User: What is the target, and where does this nanobody sit on it?

Target: MQEAIIVTIKPIRETREAIISMLKEMIRKTQDFPGCLTARFLDSQDRKELVIFQVWDSSEALEAYLTWRAERGDFMQINDYIEEEQVFRTYSVLV

Starting nanobody: DVQLVESGGGLVQPGGSLRLSCAASESLSRIYLMAWYRQGPGEQRELVAVIGRSGRATYADSVKGRFTISRDNAKNMVYLLMSNLRPEDTAVYYCNRLGGVPWGQGTQVTVSS

The two are predicted to dock like this:
């Protein structure tokens, strides 16, 4: 069963460009990770919210990816640039 | 927001065992990955173990074979069973979801002869 994840991030205004640059590089690597079907990095119209949207060929692939990011310390690094906790939501893909 | 409360720390001799507990204020079924971190004196907080909703666990090299992470989604609990403890395991241990802020108070583990 394909699985999607949406991550919502509220960047600190003063360092917004830094986190955008960092996440662009990370998402490029995500696109090549085993089982990643798509990965997009989105900006809201009011520029106050960033969204990471990914689709994975299985929940196991998504878990492996997130574990790999955690082992690298990437989630702790991102926390220095955000106003609020990242919001993670996962979905089963129906079509 | 999820509130996370760590407990189970204490003073233990080298070679001893402890089980740490993490109580969540809401259902863990909404939380894809849970983790234990630790912070020793003067050190950066480091990842110790990660567990997914499936029960798949991954460990830092320094604790492989000695520590076991588990989660009980029905009880909204995450556990860290620590065995064969060494003085270098002395730290404040924190439970959190990946990407989670803020941190709880943690639970102190002290391994001393």
């Amino acid at each position: 069963m394909q699985e999607a994840i949406i991550v919502t991030i509220k960047p600190i205004r003063e360092t917004r460009e830094a986190i955008i640059s960092m996440l662009k590089e990370m998402i490029r690597k995500t696109q090549d990770f085993p089982g990643c079907l798509t990965a997009r990095f989105l900006d809201s119209q009011d520029r106050k919210e960033l969204v990471i949207f990914q689709v994975w060929d299985s929940s196991e692939a998504l878990e492996a990816y997130l574990t790999w990011r955690a082992e690298r310390g990437d989630f702790m690094q991102i926390n220095d640039y955000i106003e609020e906790e990242q919001v993670f939501r996962t979905y089963s893909v129906l079509v | 927001d999820v509130q996370l409360v760590e407990s189970g720390g204490g003073l233990v001799q080298p070679g001893g065992s402890l089980r740490l507990s993490c109580a969540a204020s809401e259902s863990l079924s909404r939380i894809y990955l849970m983790a234990w971190y630790r912070q020793g004196p003067g050190e950066q907080r480091e990842l110790v173990a990660v567990i997914g909703r499936s029960g798949r666990a991954t460990y830092a090299d320094s604790v492989k074979g000695r520590f076991t992470i588990s989660r009980d989604n029905a009880k909204n609990m995450v556990y860290l069973l620590m065995s064969n403890l060494r003085p270098e395991d002395t730290a404040v241990y924190y439970c959190n979801r990946l990407g989670g802020v803020p941190w709880g108070q943690g639970t102190q583990v002290t391994v001393s002869s």

Advisor: The target is a putative quinol monooxygenase from Phaeobacter. The site spans a helical surface and neighboring strands, where hydrophobic Leu66, Phe75, Met76 and Phe88 lie among acidic Glu63, Glu71 and Glu85. Numbering is sequential along each chain and follows no antibody scheme. The structures are computed, so every effect on binding is a prediction rather than a measurement.

User: The binder's Gly52, in CDR2, grazes target Glu63. Would switching to Gly52Arg improve binding?

Advisor: No, the prediction is a large setback, and the starting sequence remains the working design. The variant has no reliable placement on the target. Arginine could in principle pair with the glutamate, but there may be too little room for it.

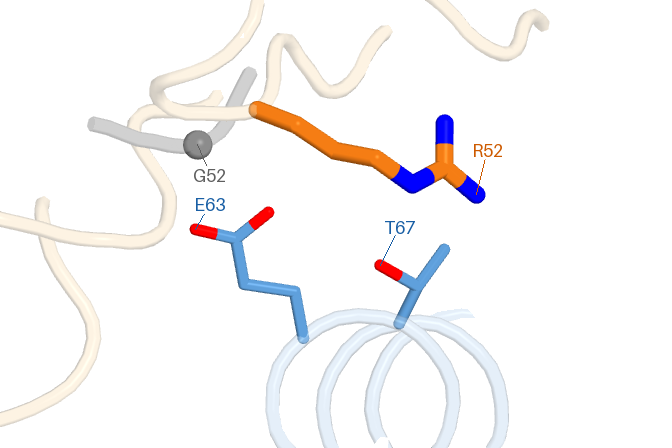
Gly52Arg, with the old residue in gray, the new one in orange, and target Glu63 and Thr67 in blue. The close-ups each come from a single predicted structure, whose polar contacts are dashed; some don't hold up in repeat predictions, and the text doesn't count them.

User: In CDR1, Leu33 rests against target Leu66. Does binding survive Leu33Tyr intact?

Advisor: No, it is predicted to weaken, so leucine stays. The complex is too uncertain to read contacts from, though a bulky aromatic ring may fit poorly where two leucines meet.

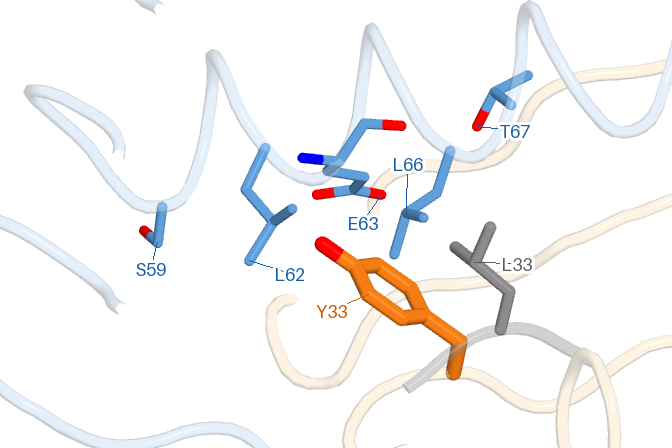
Leu33Tyr beside target Leu62, Glu63, Leu66 and Thr67.

User: Gly52 skims target Glu63, and Val101 in CDR3 skims target Asn79 and Glu85. Would Gly52Glu/Val101Ile bind less well than the working design?

Advisor: Yes, less well by prediction, and both mutations are dropped. No dependable binding mode emerges. Placing a glutamate beside target Glu63 could cause crowding and repulsion, but this step cannot separate that from the isoleucine's effect.

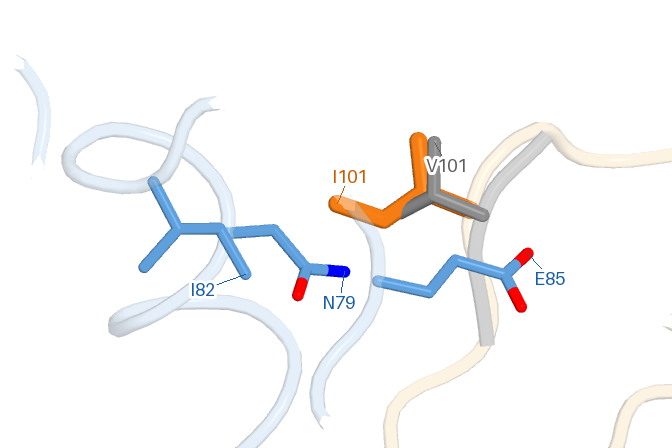
Val101Ile with target Asn79, Ile82 and Glu85.

User: The binder's Tyr32 hydrogen-bonds to the backbone of target Ser59 and contacts Leu62, Glu63 and Thr90. Its Thr58, in CDR2, meets target Thr67 and Glu71. Is Tyr32Asp/Thr58Ile worth synthesizing for tighter binding?

Advisor: No, it is expected to bind far worse, and its position on the target is unresolved. Aspartate removes a broad packing surface and brings negative charge near target Glu63, a plausible cause, although Thr58Ile may contribute.

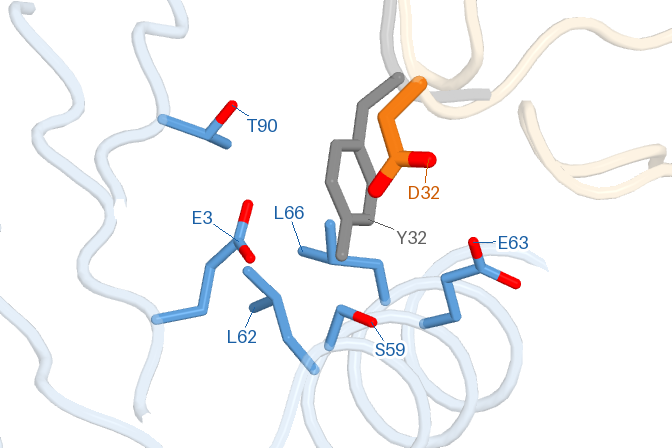
Tyr32Asp, laid onto the earlier design's pose, near target Ser59, Leu62, Glu63 and Thr90.

User: Leu33 contacts target Leu66, while Gly100 in CDR3 just reaches target Glu85. Rate Leu33Pro/Gly100Asn: helps, hurts, or neutral?

Advisor: Neutral in the prediction, so neither is adopted. Pro33 still meets target Leu66, and Asn100 lies against target Glu85 and Gln86, hydrogen-bonding to the latter's backbone. Meanwhile, Tyr32 trades target Leu62, Glu63 and Thr90 for Phe88, so gains and losses may cancel.

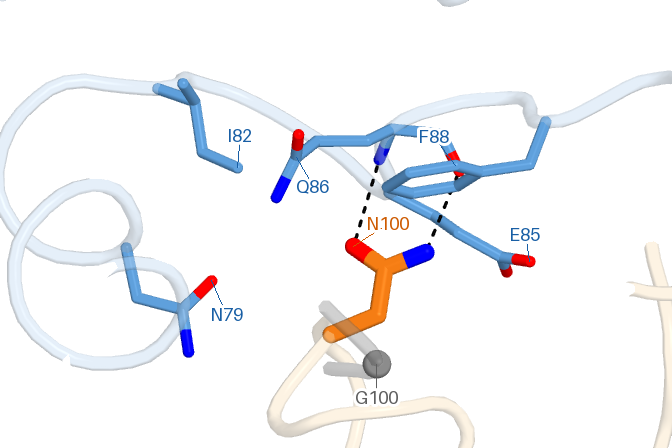
Gly100Asn among target Asn79, Glu85, Gln86 and Phe88.

User: Leu33Ser/Thr58Ser shortens the side chain facing target Leu66 and the one facing target Thr67 and Glu71. Would that swap improve the working design?

Advisor: No, it is a predicted setback, with no trustworthy pose. Both mutations remove nonpolar surface, which probably costs packing, but neither can be blamed alone.

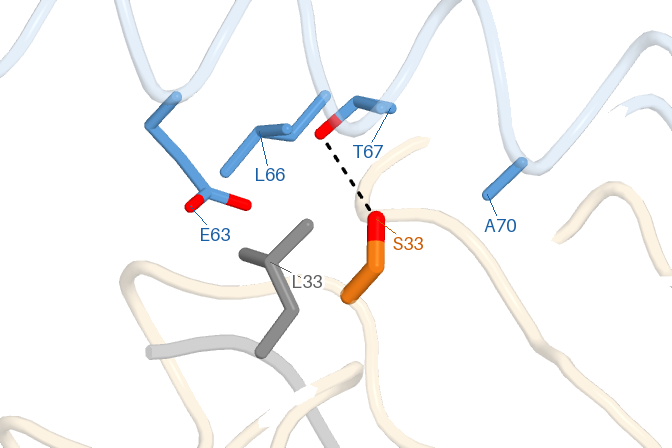
Leu33Ser facing target Glu63, Leu66, Thr67 and Ala70.

User: Gly99 in CDR3 makes only glancing contact with target Phe75, Asn79, Gln86 and Phe88. Does binding hold up under Gly99Thr?

Advisor: Yes, modelled binding is about the same, and glycine stays. Thr99 leans on target Phe88, and its backbone hydrogen-bonds to target Asn79. The binder's Val50 and Arg53 also gain contacts. Why these additions bring no benefit is unclear.

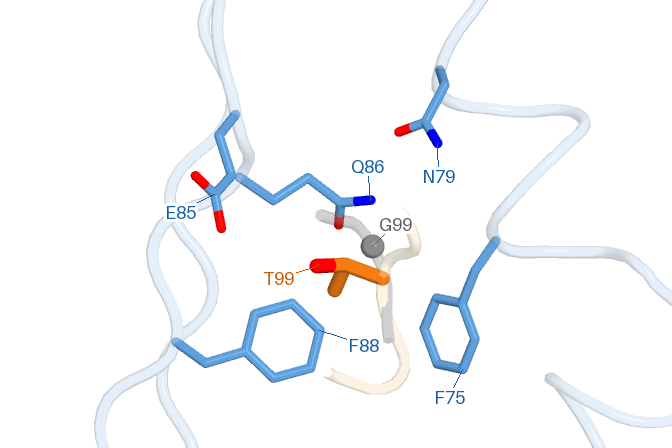
Gly99Thr near target Phe75, Asn79, Gln86 and Phe88.

User: Gly52Ala adds a methyl group where the binder brushes target Glu63. Would it bind less well?

Advisor: No, it is predicted to bind about as well, and is not carried forward. Ala52 meets target Glu63 and the nanobody shifts, with its Leu47 replacing its Tyr37 against target Met76. Such movement after so small an addition suggests tight space, consistent with the arginine and glutamate variants.

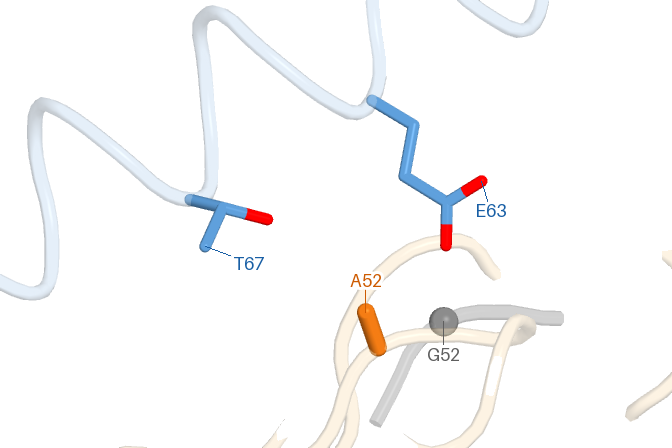
Gly52Ala next to target Glu63 and Thr67.

User: Tyr32Arg replaces the CDR1 tyrosine that touches target Ser59, Leu62, Glu63 and Thr90. Is it worth making for tighter binding?

Advisor: No, its computed binding is worse, and no convincing arrangement appears. Any attraction to target Glu63 may be outweighed by the cost of putting a charge beside target Leu62 and Leu66.

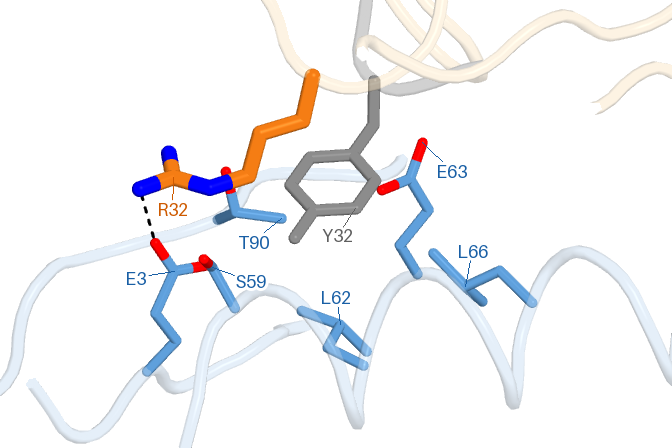
Tyr32Arg with target Glu3, Leu62, Glu63 and Leu66.

User: Tyr32Ile replaces that same ring, including its hydrogen bond to target Ser59. Does it help, hurt, or change nothing?

Advisor: It helps predicted binding greatly and becomes the working design. Ile32 nestles against target Leu66 and Thr90. Elsewhere, Thr58 gains a hydrogen bond to target Glu71, while Leu47 leaves target Ala70. A compact, branched hydrophobic residue seems to suit this patch better than a long aromatic or charged one.

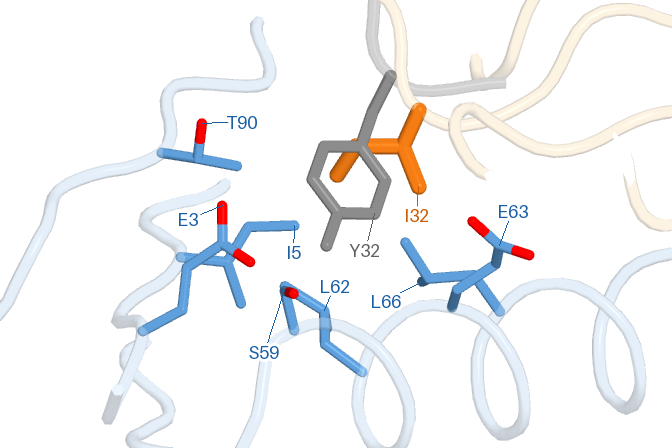
Tyr32Ile among target Ile5, Leu62, Leu66 and Thr90.

User: Next door, Leu33 still contacts target Leu66. Would Leu33Val be an improvement?

Advisor: No, it is modelled as a lateral change, so leucine remains. Valine keeps the contact, and Ile32 also reaches target Leu62. A shorter aliphatic side chain apparently suffices here.

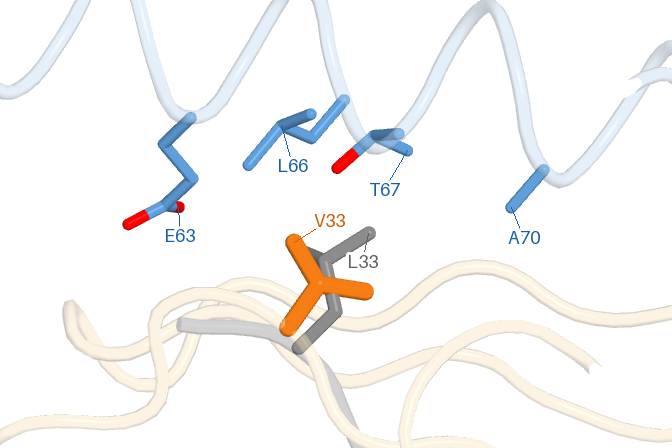
Leu33Val beside target Leu66, Thr67 and Ala70.

User: The binder's Val101 now lies against target Asn79. Does binding survive Val101Gly?

Advisor: No, it weakens sharply in the prediction. Gly101 makes no lasting target contact, and Thr58 loses its hydrogen bond to target Glu71. Valine probably supplies packing and also restrains CDR3, which glycine would leave more flexible.

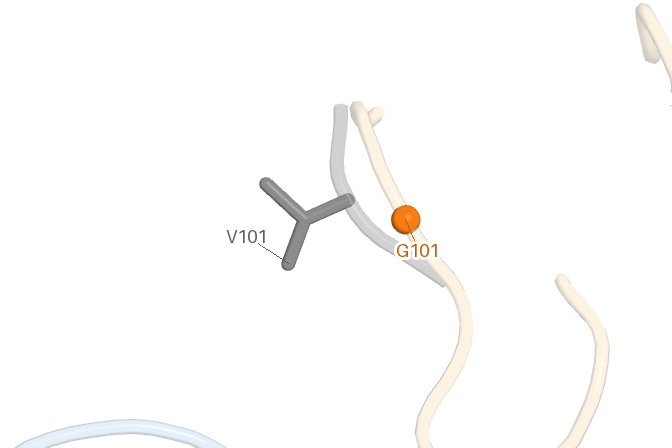
Val101Gly, with the old binder laid onto the new pose and no target residue close enough to draw.

User: Gly100 lightly touches target Asn79 and Glu85. Would Gly100Pro bind less well than the working design?

Advisor: No, about as well by prediction, and glycine is retained. Pro100 reaches target Ile78, Asn79, Ile82 and Gln86, but Val101 loses its hold on target Asn79, which may offset the gain.

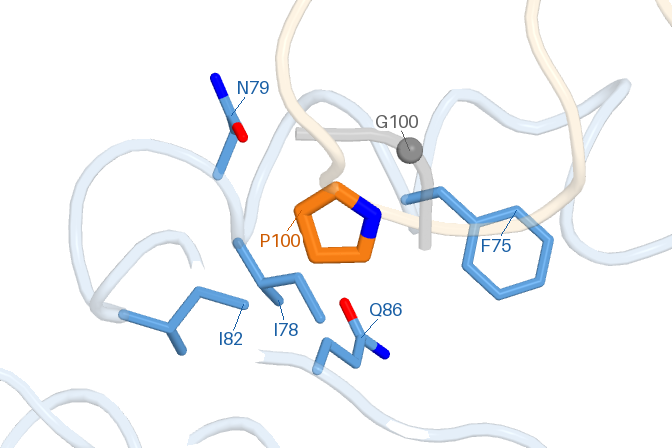
Gly100Pro, with the old binder laid onto the new pose, near target Ile78, Asn79, Ile82 and Gln86.

User: Leu33Ile moves the branch point of the side chain facing target Leu66. Is it worth synthesizing for higher affinity?

Advisor: Probably not, as predicted binding looks unchanged. Isoleucine meets the same target leucine and no other contacts change, suggesting that similar aliphatic shapes are interchangeable here. Leu33 stays.

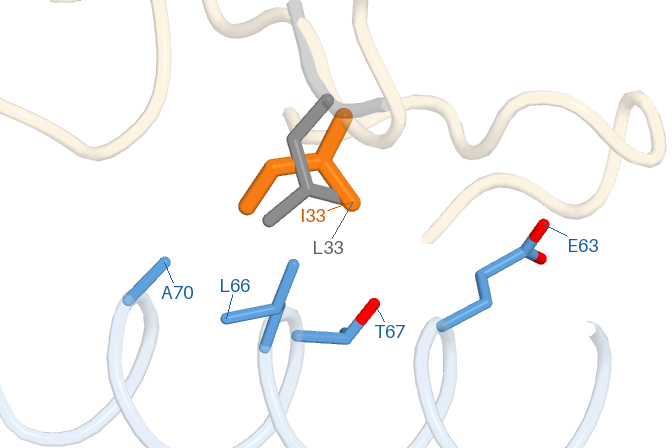
Leu33Ile with target Glu63, Leu66, Thr67 and Ala70.

User: How does Leu33Phe rate at that same contact with target Leu66: helpful, harmful, or neutral?

Advisor: It hurts predicted binding badly. Phe33 touches target Leu66, Thr67 and Ala70, but the nanobody sits differently. Together with the tyrosine result, this suggests that an aromatic ring is too large for the original arrangement, however many neighbors it reaches.

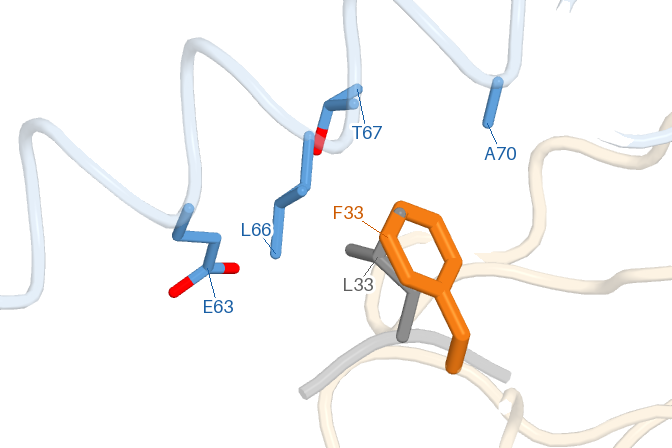
Leu33Phe against target Leu66, Thr67 and Ala70.

User: Neither Leu28 in CDR1 nor Pro102 in CDR3 touches the target consistently. Would moving to Leu28Ile/Pro102Lys improve binding?

Advisor: Yes, it is a predicted improvement, and both mutations join the working design. Ile28 still lacks a stable contact and Lys102 only grazes target Glu85, but Val101 now rests on that glutamate and hydrogen-bonds to it through its own backbone. Replacing proline may let the loop adjust while adding a favorable charge, although neither mutation is tested alone.

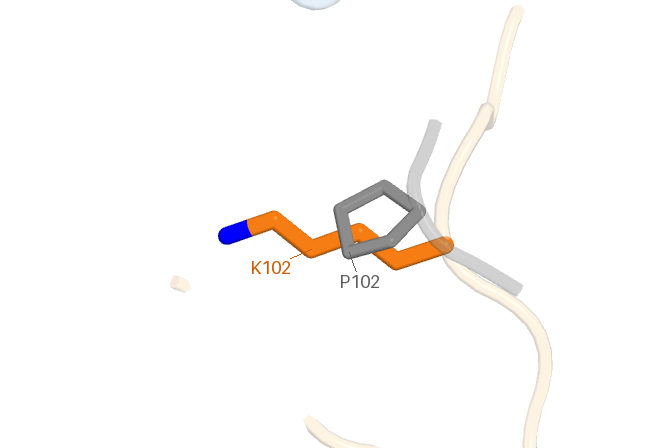
Pro102Lys, with no target residue near enough to be drawn.

User: The backbone of Gly100 now hydrogen-bonds to target Asn79. Does binding come through Gly100Pro intact in this setting?

Advisor: No, it is predicted to weaken, so glycine stays. Proline again meets target Ile78, Asn79, Ile82 and Gln86, but the hydrogen bond disappears, and the binder's Leu47, Thr58 and Val101 each lose a contact. Proline has no backbone NH and restricts loop shape, which may matter more now that glycine has a bond to lose.

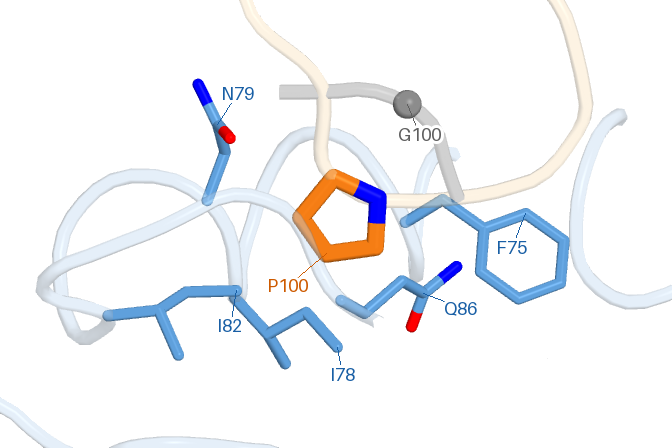
Gly100Pro beside target Phe75, Ile78, Asn79 and Gln86, with the old binder laid onto the new pose.

User: Gly99 only skirts target Phe75, Asn79, Glu85, Gln86 and Phe88. Would Gly99Pro bind less well?

Advisor: No, it is expected to bind better, and it enters the working design. Pro99 tucks against target Ile5, Leu66, Phe75 and Phe88, while the binder's Leu98 gives up its contacts with Leu66 and Phe88. The small ring probably fills a hydrophobic hollow and may also stiffen the loop.

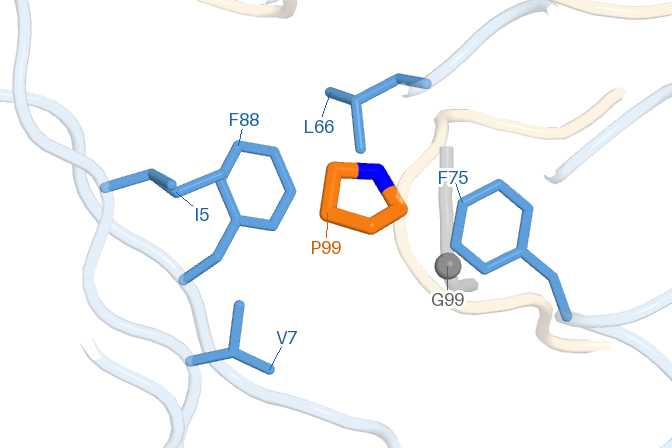
Gly99Pro, with the old binder laid onto the new pose, among target Ile5, Val7, Leu66, Phe75 and Phe88.

User: With Pro99 against target Ile5, Leu66, Phe75 and Phe88, is Pro99Tyr worth making for tighter binding?

Advisor: No, it is predicted to bind far worse, and proline remains. Tyrosine keeps the target's phenylalanines but misses its Ile5 and Leu66, and the binder's Ile32 and Tyr37 lose contacts too. The hollow seems to tolerate threonine and favor proline, but to lack room for tyrosine.

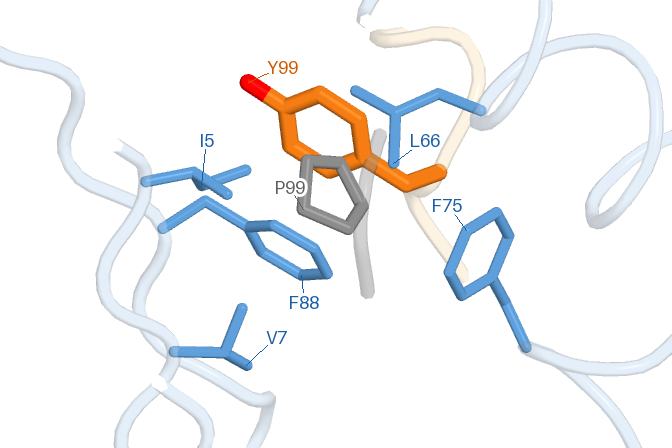
Pro99Tyr with target Ile5, Leu66, Phe75 and Phe88.

User: Which design comes out best overall?

Advisor: The one carrying Leu28Ile/Tyr32Ile/Gly99Pro/Pro102Lys. It is predicted to bind far better than the start, and its interface is modelled with confidence.

Final nanobody: DVQLVESGGGLVQPGGSLRLSCAASESISRIILMAWYRQGPGEQRELVAVIGRSGRATYADSVKGRFTISRDNAKNMVYLLMSNLRPEDTAVYYCNRLPGVKWGQGTQVTVSS

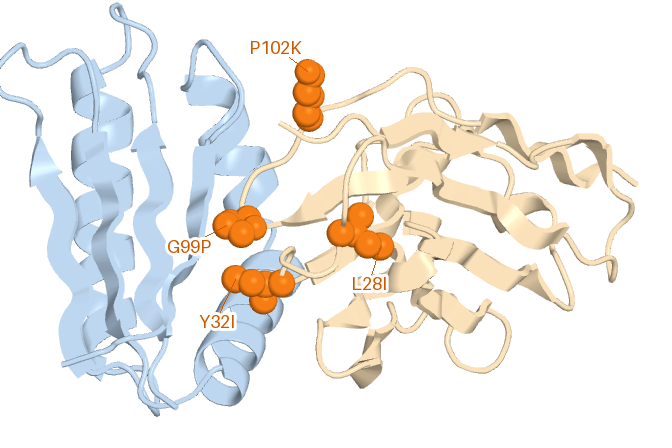
The whole final complex, with the target in pale blue, the binder in pale orange, and side chains that differ from the start as orange spheres.

User: What does this target want from a binder?

Advisor: The predictions favor compact hydrophobic side chains around target Leu66: isoleucine at binder position 32, leucine, valine or isoleucine at 33, and proline at 99, which also reaches target Ile5, Phe75 and Phe88. The binder's Leu98 and Val101 add cover over target Phe75, and its framework residues Tyr37, Arg45 and Trp103 gather around target Met76.

The target's acidic residues take positive or polar partners. In the final model, binder Arg97 and Lys102 form salt bridges with target Glu85, Arg53 pairs with target Glu3, and Ser54 hydrogen-bonds to target Glu63. The lysine's benefit remains an inference, because it arrives together with Ile28.

On the binder, the predictions also favor keeping glycine or alanine at 52, valine at 101, and glycine at 100 once its backbone engages target Asn79. They argue against charge at 32, long side chains at 52, and aromatic rings at 33 or 99.